Designing a nanobody against a RelE/ParE family toxin

How does a binder hold a surface where charged side chains lie right beside greasy ones? Covering a charge strips away its water and calls for replacement hydrogen bonds, while covering an aromatic ring calls for a close nonpolar fit. A largely helical site on this type II toxin-antitoxin system RelE/ParE family toxin poses both problems at once.

Target sequence: MIRSFANKQTKNVFLGIREKTVPDHLVTRARAKLDRINYAKELRDLNTPTGNRLERLVGVREERYSIRVSRGWRICFTWKDGDALNVDLNNHYK

Starting nanobody (VHH): QVQLVESGGGLVQAGDSLRLACAASGITFSNYDMGWFRQAPGKEREYIARISGFGSYTYYADSVKGRYTISRDNAKNTAYLQMNSLKPEDTANYYCAAQSYAFYKDVGFKAQYWGQGTQVTVSS

Modelled complex:
């Protein structure tokens, strides 16, 4: 399950609170992806659907991963003992 | 005002199917997990099914697994329970419930809102 968020923006999107910094057309898709992360029992559960494009992020010491929300938008998270930590909806990976 | 309204109950024969609906108003529906419960006369309320806010997770009690299917349509603010291969022991009042989408662990279903129920009666 999700245990922590990297920022208030990502937490607000998860909770259904309006965030003007996130394009409205992405909010529903991002929330659906966050729902999957929250209920995933194992990391491999996030390989489905294949459009997630689950990737391990390089250059960091933690087991940090990303899944795709849309072109240029990803959700990044650290995976530890069945939990997602430091969950971050961002557009830094264009 | 939050309202959950069940419909689709009735009297059927063993082996029949029914589809229950739970129409929600007064909430942002996708912010809630939806659940189905049932209560037979003289019995405690049984938690039988759950669906997460966007449908990525479902739960079924062993008593209904393989026969019942929970679904939701967030555009219509409605949750559904498809009940197949009905048995006399499925006779009960059926209730939908809503739980806020939050950081809950595996603690079962903590309903914040309840419907009034719809009766399902399965004759032998």
């Amino acid at each position: 399950m999700i245990r922590s968020f990297a920022n208030k923006q990502t937490k607000n999107v998860f909770l259904g609170i309006r965030e003007k910094t996130v394009p409205d057309h992405l909010v529903t898709r991002a929330r659906a992806k966050l729902d999957r992360i929250n209920y995933a029992k194992e990391l491999r559960d996030l390989n489905t659907p294949t459009g997630n494009r689950l990737e391990r992020l390089v250059g960091v010491r933690e087991e940090r991963y990303s899944i795709r929300v849309s072109r240029g938008w990803r959700i990044c998270f650290t995976w530890k003992d069945g939990d997602a930590l430091n969950v971050d909806l961002n557009n830094h990976y264009k | 005002q939050v309202q959950l309204v069940e419909s689709g109950g009735g009297l059927v024969q063993a082996g029949d199917s029914l589809r229950l609906a739970c129409a929600a108003s007064g909430i942002t529906f996708s912010n809630y997990d939806m659940g189905w419960f049932r209560q037979a006369p003289g019995k405690e309320r049984e938690y039988i099914a759950r669906i997460s806010g966007f449908g990525s997770y479902t739960y079924y009690a062993d008593s209904v697994k393989g026969r019942y299917t929970i679904s939701r349509d967030n555009a219509k603010n409605t949750a559904y329970l498809q009940m197949n291969s009905l048995k006399p022991e499925d006779t009960a009042n059926y209730y939908c419930a809503a739980q806020s989408y939050a950081f809950y662990k595996d603690v079962g279903f903590k309903a914040q809102y309840w419907g009034q129920g719809t009766q399902v009666t399965v004759s032998s």

Every structure and outcome here is computed, and no binding has been measured. Residues are numbered sequentially along each chain, not by an antibody scheme.

In the starting model, the nanobody's three binding loops share the site. CDR1 meets target R31, CDR2 lies over target D35 and Y39, and CDR3 reaches target F14, D35 and the N-terminus. Each mutant is made from the best design so far, called the parent, and compared with it.

1. What happens with Y57L in CDR2 and Y101F in CDR3? Result: The modelled interface deteriorates sharply, and the parent stays. In the parent, binder Y57 rests against target Y39, while binder Y101 touches target F14 and hydrogen-bonds to target D35. The swaps remove an aromatic ring at 57 and a hydroxyl at both positions. The mutant has no reliable placement on the toxin, and neither swap can be blamed alone.

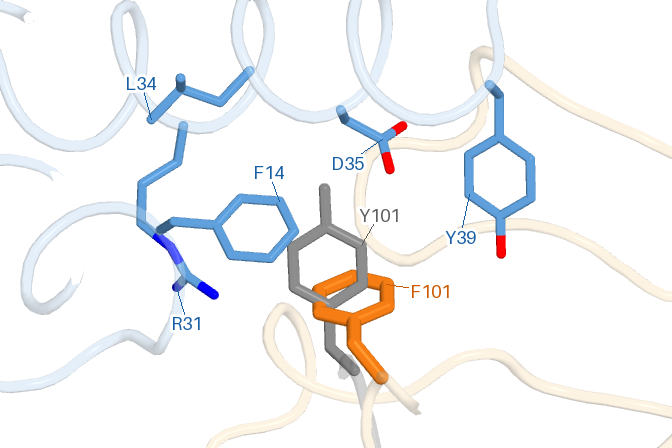
Y101F is overlaid on the parent's pose near target F14, D35 and Y39, with the old side chain gray, the new one orange and target residues blue. These views use one predicted model apiece and draw its polar contacts as dashes; only those that persist from model to model count as bonds in the text.

2. How do S30V in CDR1 and R50K in CDR2 fare? Result: This mutant is expected to be a much weaker binder and is dropped. Binder S30 hydrogen-bonds to target R31 in the parent, and binder R50 only grazes target Y39. Valine has no hydroxyl to offer, and lysine keeps arginine's charge with less reach. Either change might explain why no convincing complex emerges.

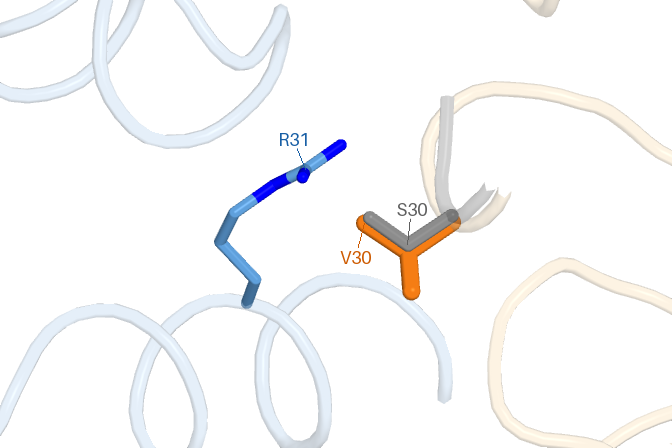
S30V is superimposed on the parent's pose beside target R31.

3. What about S30A, S56R and K105Q, one swap in each loop? Result: The predicted effect is strongly negative, so none is kept. The parent bonds S30 to target R31, nestles S56 against target D35 and R36 with hydrogen bonds to the aspartate, and lays K105 on target M1. The mutant's position is uncertain. A long, positive arginine beside target R36 is a plausible problem, as is the missing hydroxyl at binder position 30.

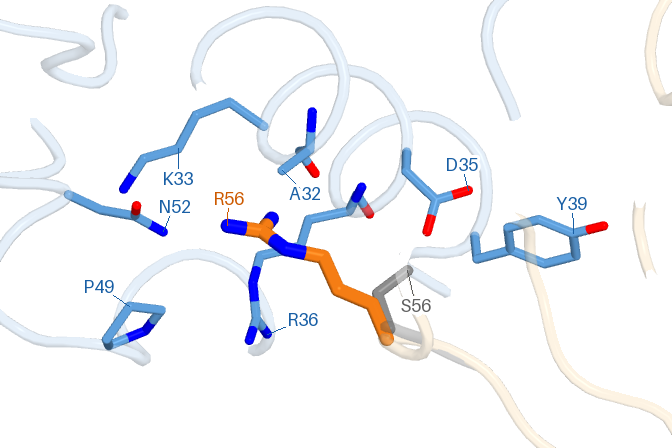
S56R is placed in the parent's pose among target D35, R36 and Y39.

4. Does Y104N in CDR3 make a difference? Result: The predicted effect is neutral, and the parent is retained. Binder Y104 only brushes target M1, whereas the asparagine settles against it, and the backbone of binder F54 gains a hydrogen bond to target D35. These additions bring no clear benefit, but the ring at 104 appears dispensable.

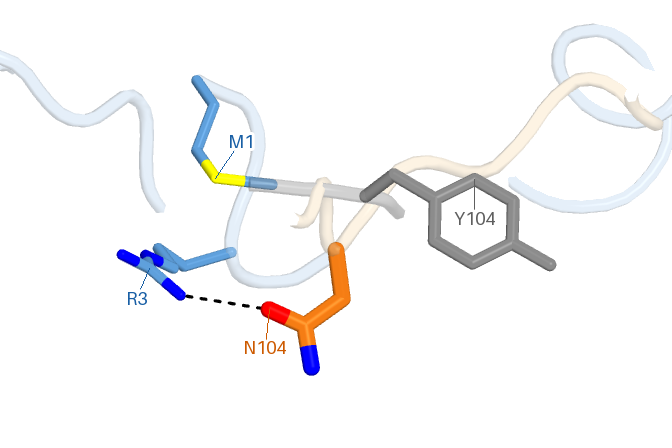
Y104N is shown with target M1 and R3.

5. What follows from D33E in CDR1 with F54L and G55S in CDR2? Result: The modelled interface deteriorates greatly, and the swaps are discarded. In the parent, D33 hydrogen-bonds to target Y39, F54 lies across target R31, A32 and D35, and G55 just reaches that aspartate. A longer acid may misplace its bond, leucine lacks a flat face, and serine restricts a backbone more than glycine does. With no dependable model of the complex, these remain possibilities.

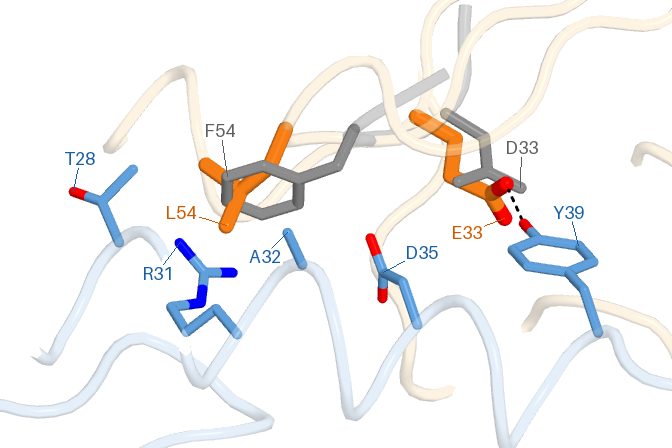
F54L and D33E appear with target R31, A32, D35 and Y39.

6. What does Y101L do on its own? Result: The modelled interface improves greatly, and this mutant becomes the parent. Leucine keeps the contact with target F14 but gives up tyrosine's hydrogen bonds to target D35, which gains a backbone bond from binder F54. CDR3 also redistributes its contacts: Y104 now leans on target I2 and F14, while F103 leaves target F5 and F14. A smaller nonpolar side chain may let the loops settle more comfortably, outweighing the lost bonds.

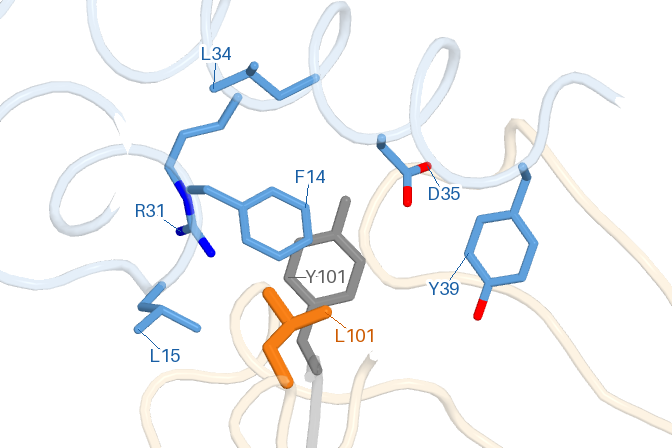
Y101L is shown among target F14, L15, L34 and D35.

7. How does the design respond to D33P, S52D and the reversal L101Y? Result: A far weaker binder is expected, so the parent keeps L101. Binder D33 and S52 hydrogen-bond to target Y39 and D35 respectively, and binder L101 touches target F14. Proline removes an acid that sits near the like charge of target D35, but S52D puts another beside it. That repulsion and the undoing of Y101L could both contribute, though the mutant cannot be placed with confidence.

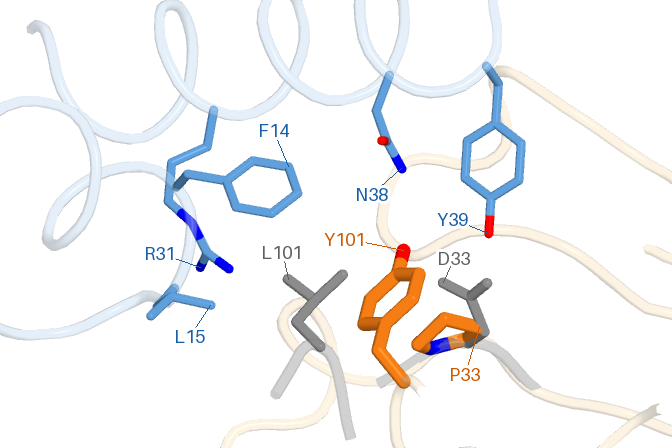
L101Y and D33P are overlaid on the parent's pose near target F14, L15 and Y39.

8. What comes of pairing S52G and F54D in CDR2? Result: The predicted effect is heavily negative, and the parent stands. Glycine deletes the side chain that bonds to target D35 and touches target Y39. Aspartate replaces the ring covering target R31, A32 and D35 with a negative charge. No trustworthy arrangement is found, perhaps because lost packing and repulsion from target D35 outweigh any attraction to the nearby arginines.

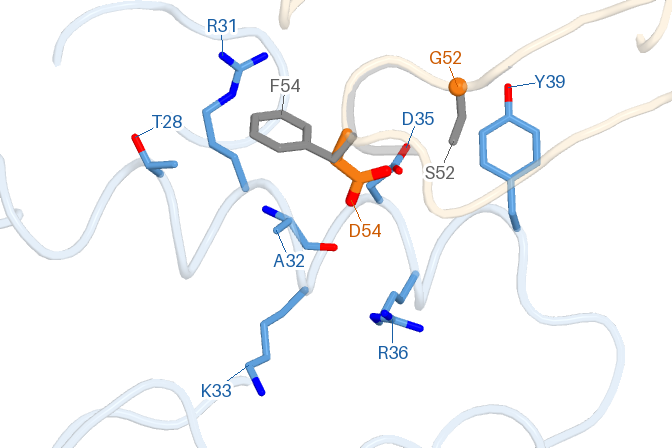
F54D and S52G are set in the parent's pose with target R31, A32, D35 and Y39.

9. And if the CDR2 swaps are S52N and Y57F? Result: The modelled interface deteriorates severely, and neither is adopted. Both parent residues touch target Y39, and binder S52 also bonds to target D35. The swaps preserve polarity at 52 and a ring at 57, yet the binding mode becomes uncertain. Asparagine may be too large for serine's place; the contacts show no obvious job for the hydroxyl of binder Y57.

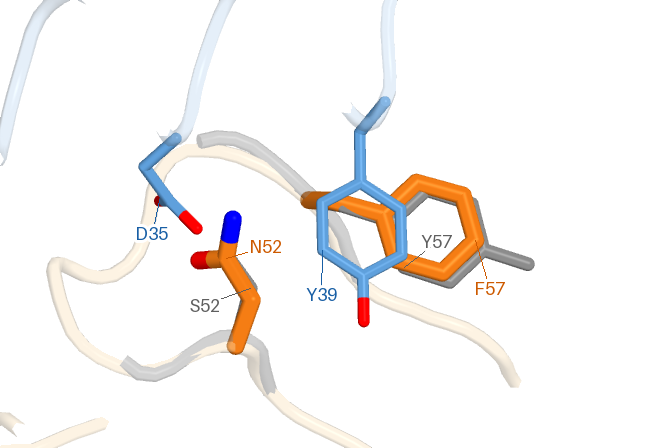
S52N and Y57F are superimposed on the parent's pose beside target D35 and Y39.

10. What do the arginines of G53R and Y57R bring to CDR2? Result: The mutant is expected to bind much more weakly and is set aside. In the parent, G53 skims target D35 and Y57 lies against target Y39. Positive charge could in principle complement the aspartate, but no credible complex forms. Crowding at binder position 53 or loss of the ring at 57 may be responsible.

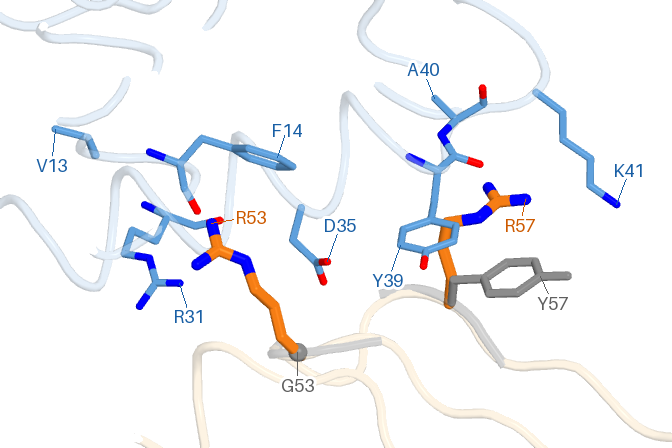
G53R and Y57R are placed in the parent's pose near target F14, R31, D35 and Y39.

11. Where do G53S, S56A and Y104L lead? Result: The predicted effect is positive, and all three pass into the new parent. Binder S53, like the glycine, only skims target D35. Binder A56 loses serine's side-chain bonds but keeps its backbone bond to target D35 and its fit against target D35 and R36, while binder G55 adds a backbone bond to the aspartate. In CDR3, L104 gives up contact with target I2 and F14 for a light touch on target M1, and K105 lets go of target R3. The CDR2 backbone may now cradle the aspartate better, although no swap is isolated.

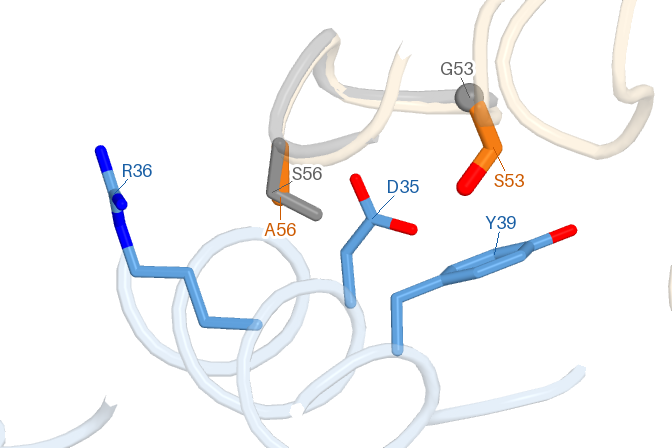
S56A and G53S are shown with target D35, R36 and Y39.

12. What is the effect of F29I and N31S in CDR1? Result: This mutant is expected to be a stronger binder and takes over as parent. Binder position 29 has no lasting contact with the target before or after. Binder S31 hydrogen-bonds to target R31, as the asparagine does, and also reaches the backbone of target L15. That new bond is a reasonable explanation, but F29I could contribute by shaping the loop.

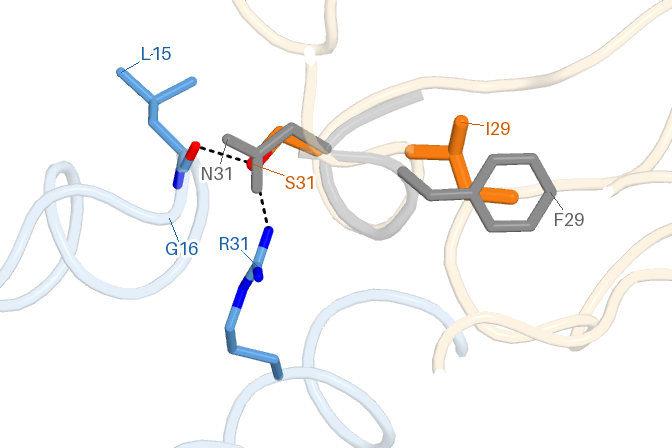
N31S and F29I appear with target L15, G16 and R31.

13. How does S30F fare alone? Result: The modelled interface deteriorates markedly, so serine stays. The ring presses against target G16 and R31, the backbone bond to that arginine survives, and binder F54 picks up target T28. However, target R31 loses its bonds to the side chain of binder S30 and to neighbouring binder S31. Extra packing seems a poor substitute for polar partners around a charged group.

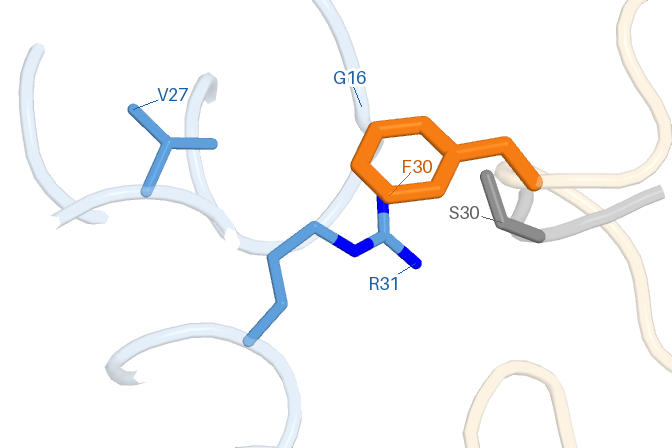
S30F is shown beside target G16, V27 and R31.

14. What happens when A56E in CDR2 joins A102L in CDR3? Result: The predicted effect is strongly negative, and both alanines remain. Binder A56 fits against target D35 and R36, while binder A102 scarcely reaches target L15. Glutamate might pair with the arginine, but it also brings bulk and like charge toward the aspartate, and leucine may crowd CDR3. The mutant's docking is too uncertain to separate these ideas.

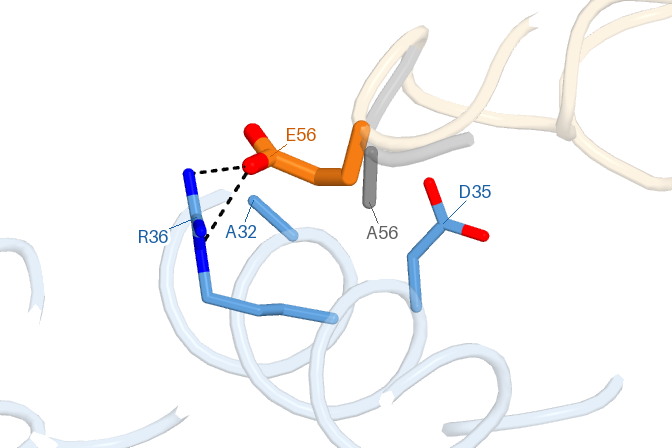
A56E is shown with target A32, D35 and R36.

15. What about S30W together with L104D and K105M? Result: The mutant is expected to be a far weaker binder, leaving the parent in place. Binder W30 touches target V27 and keeps the backbone bond to target R31, but that arginine again loses the hydroxyl at binder position 30 and its bond to binder S31. Binder position 104 stays peripheral, while methionine at 105 turns a glancing contact with target M1 into packing against target M1 and Y39. The resemblance to S30F points to CDR1, without clearing the other swaps.

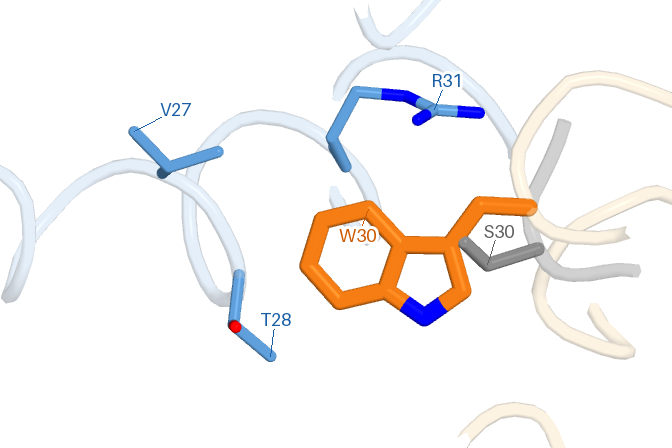
S30W appears beside target V27, T28 and R31.

16. How do the aromatic swaps R50W and S52F play out in CDR2? Result: The modelled interface deteriorates drastically, and the parent is kept. In this parent, R50 hydrogen-bonds to target Y39, and S52 touches that ring while bonding to target D35. Large rings probably disrupt this close polar arrangement, although the mutant yields no reliable structure to confirm it.

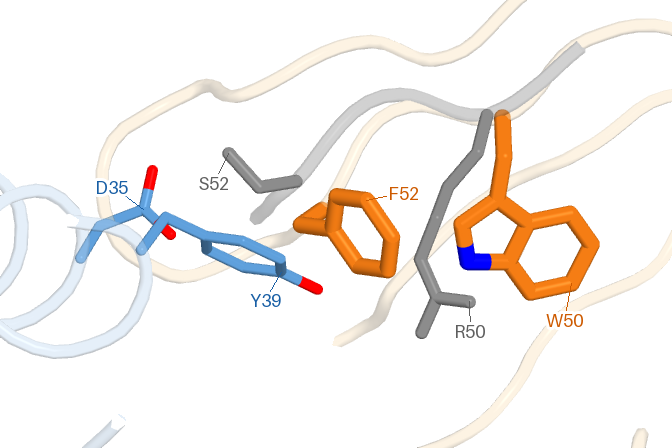
S52F and R50W are overlaid on the parent's pose beside target D35 and Y39.

The best design overall is mutant 12, which carries F29I, N31S, G53S, S56A, Y101L and Y104L. Its interface is modelled with confidence, and it is expected to be a much stronger binder than the starting nanobody.

Final sequence: QVQLVESGGGLVQAGDSLRLACAASGITISSYDMGWFRQAPGKEREYIARISSFGAYTYYADSVKGRYTISRDNAKNTAYLQMNSLKPEDTANYYCAAQSLAFLKDVGFKAQYWGQGTQVTVSS

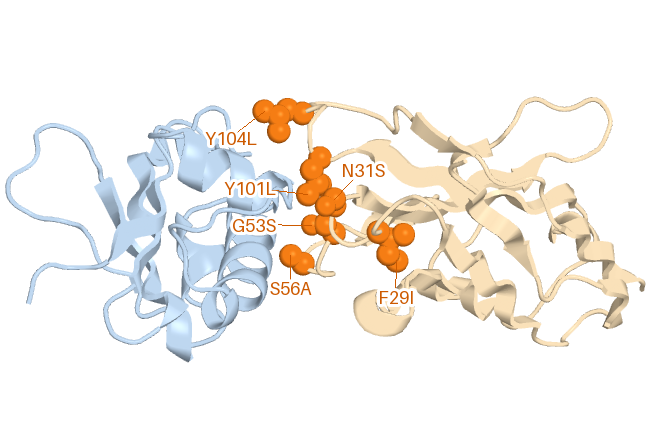
The whole final complex shows the target in pale blue and the binder in pale orange, with side chains that differ from the start as orange spheres.

So what does this target want? The predictions favor a compact CDR2 wrapped around target D35, with hydrogen bonds from binder S52 and S53 and from the backbone of binder F54, G55 and A56. They favor serine at 52, small side chains at 53 and 56, and keeping the rings of binder F54 against the helix and Y57 against target Y39. Binder D33 and R50 supply that tyrosine with polar partners. These preferences are inferred from combined swaps, so each is tentative.

In CDR1, the predictions favor serines at 30 and 31 as partners for target R31. In CDR3, the clearest preference is leucine over tyrosine at 101, facing target F14. Binder position 104 tolerates change, and binder D106 forms a salt bridge with target R3 in the final model. The models argue against bulky rings at binder position 30, against large or newly charged side chains around target D35, and against judging a swap simply by the contacts it adds.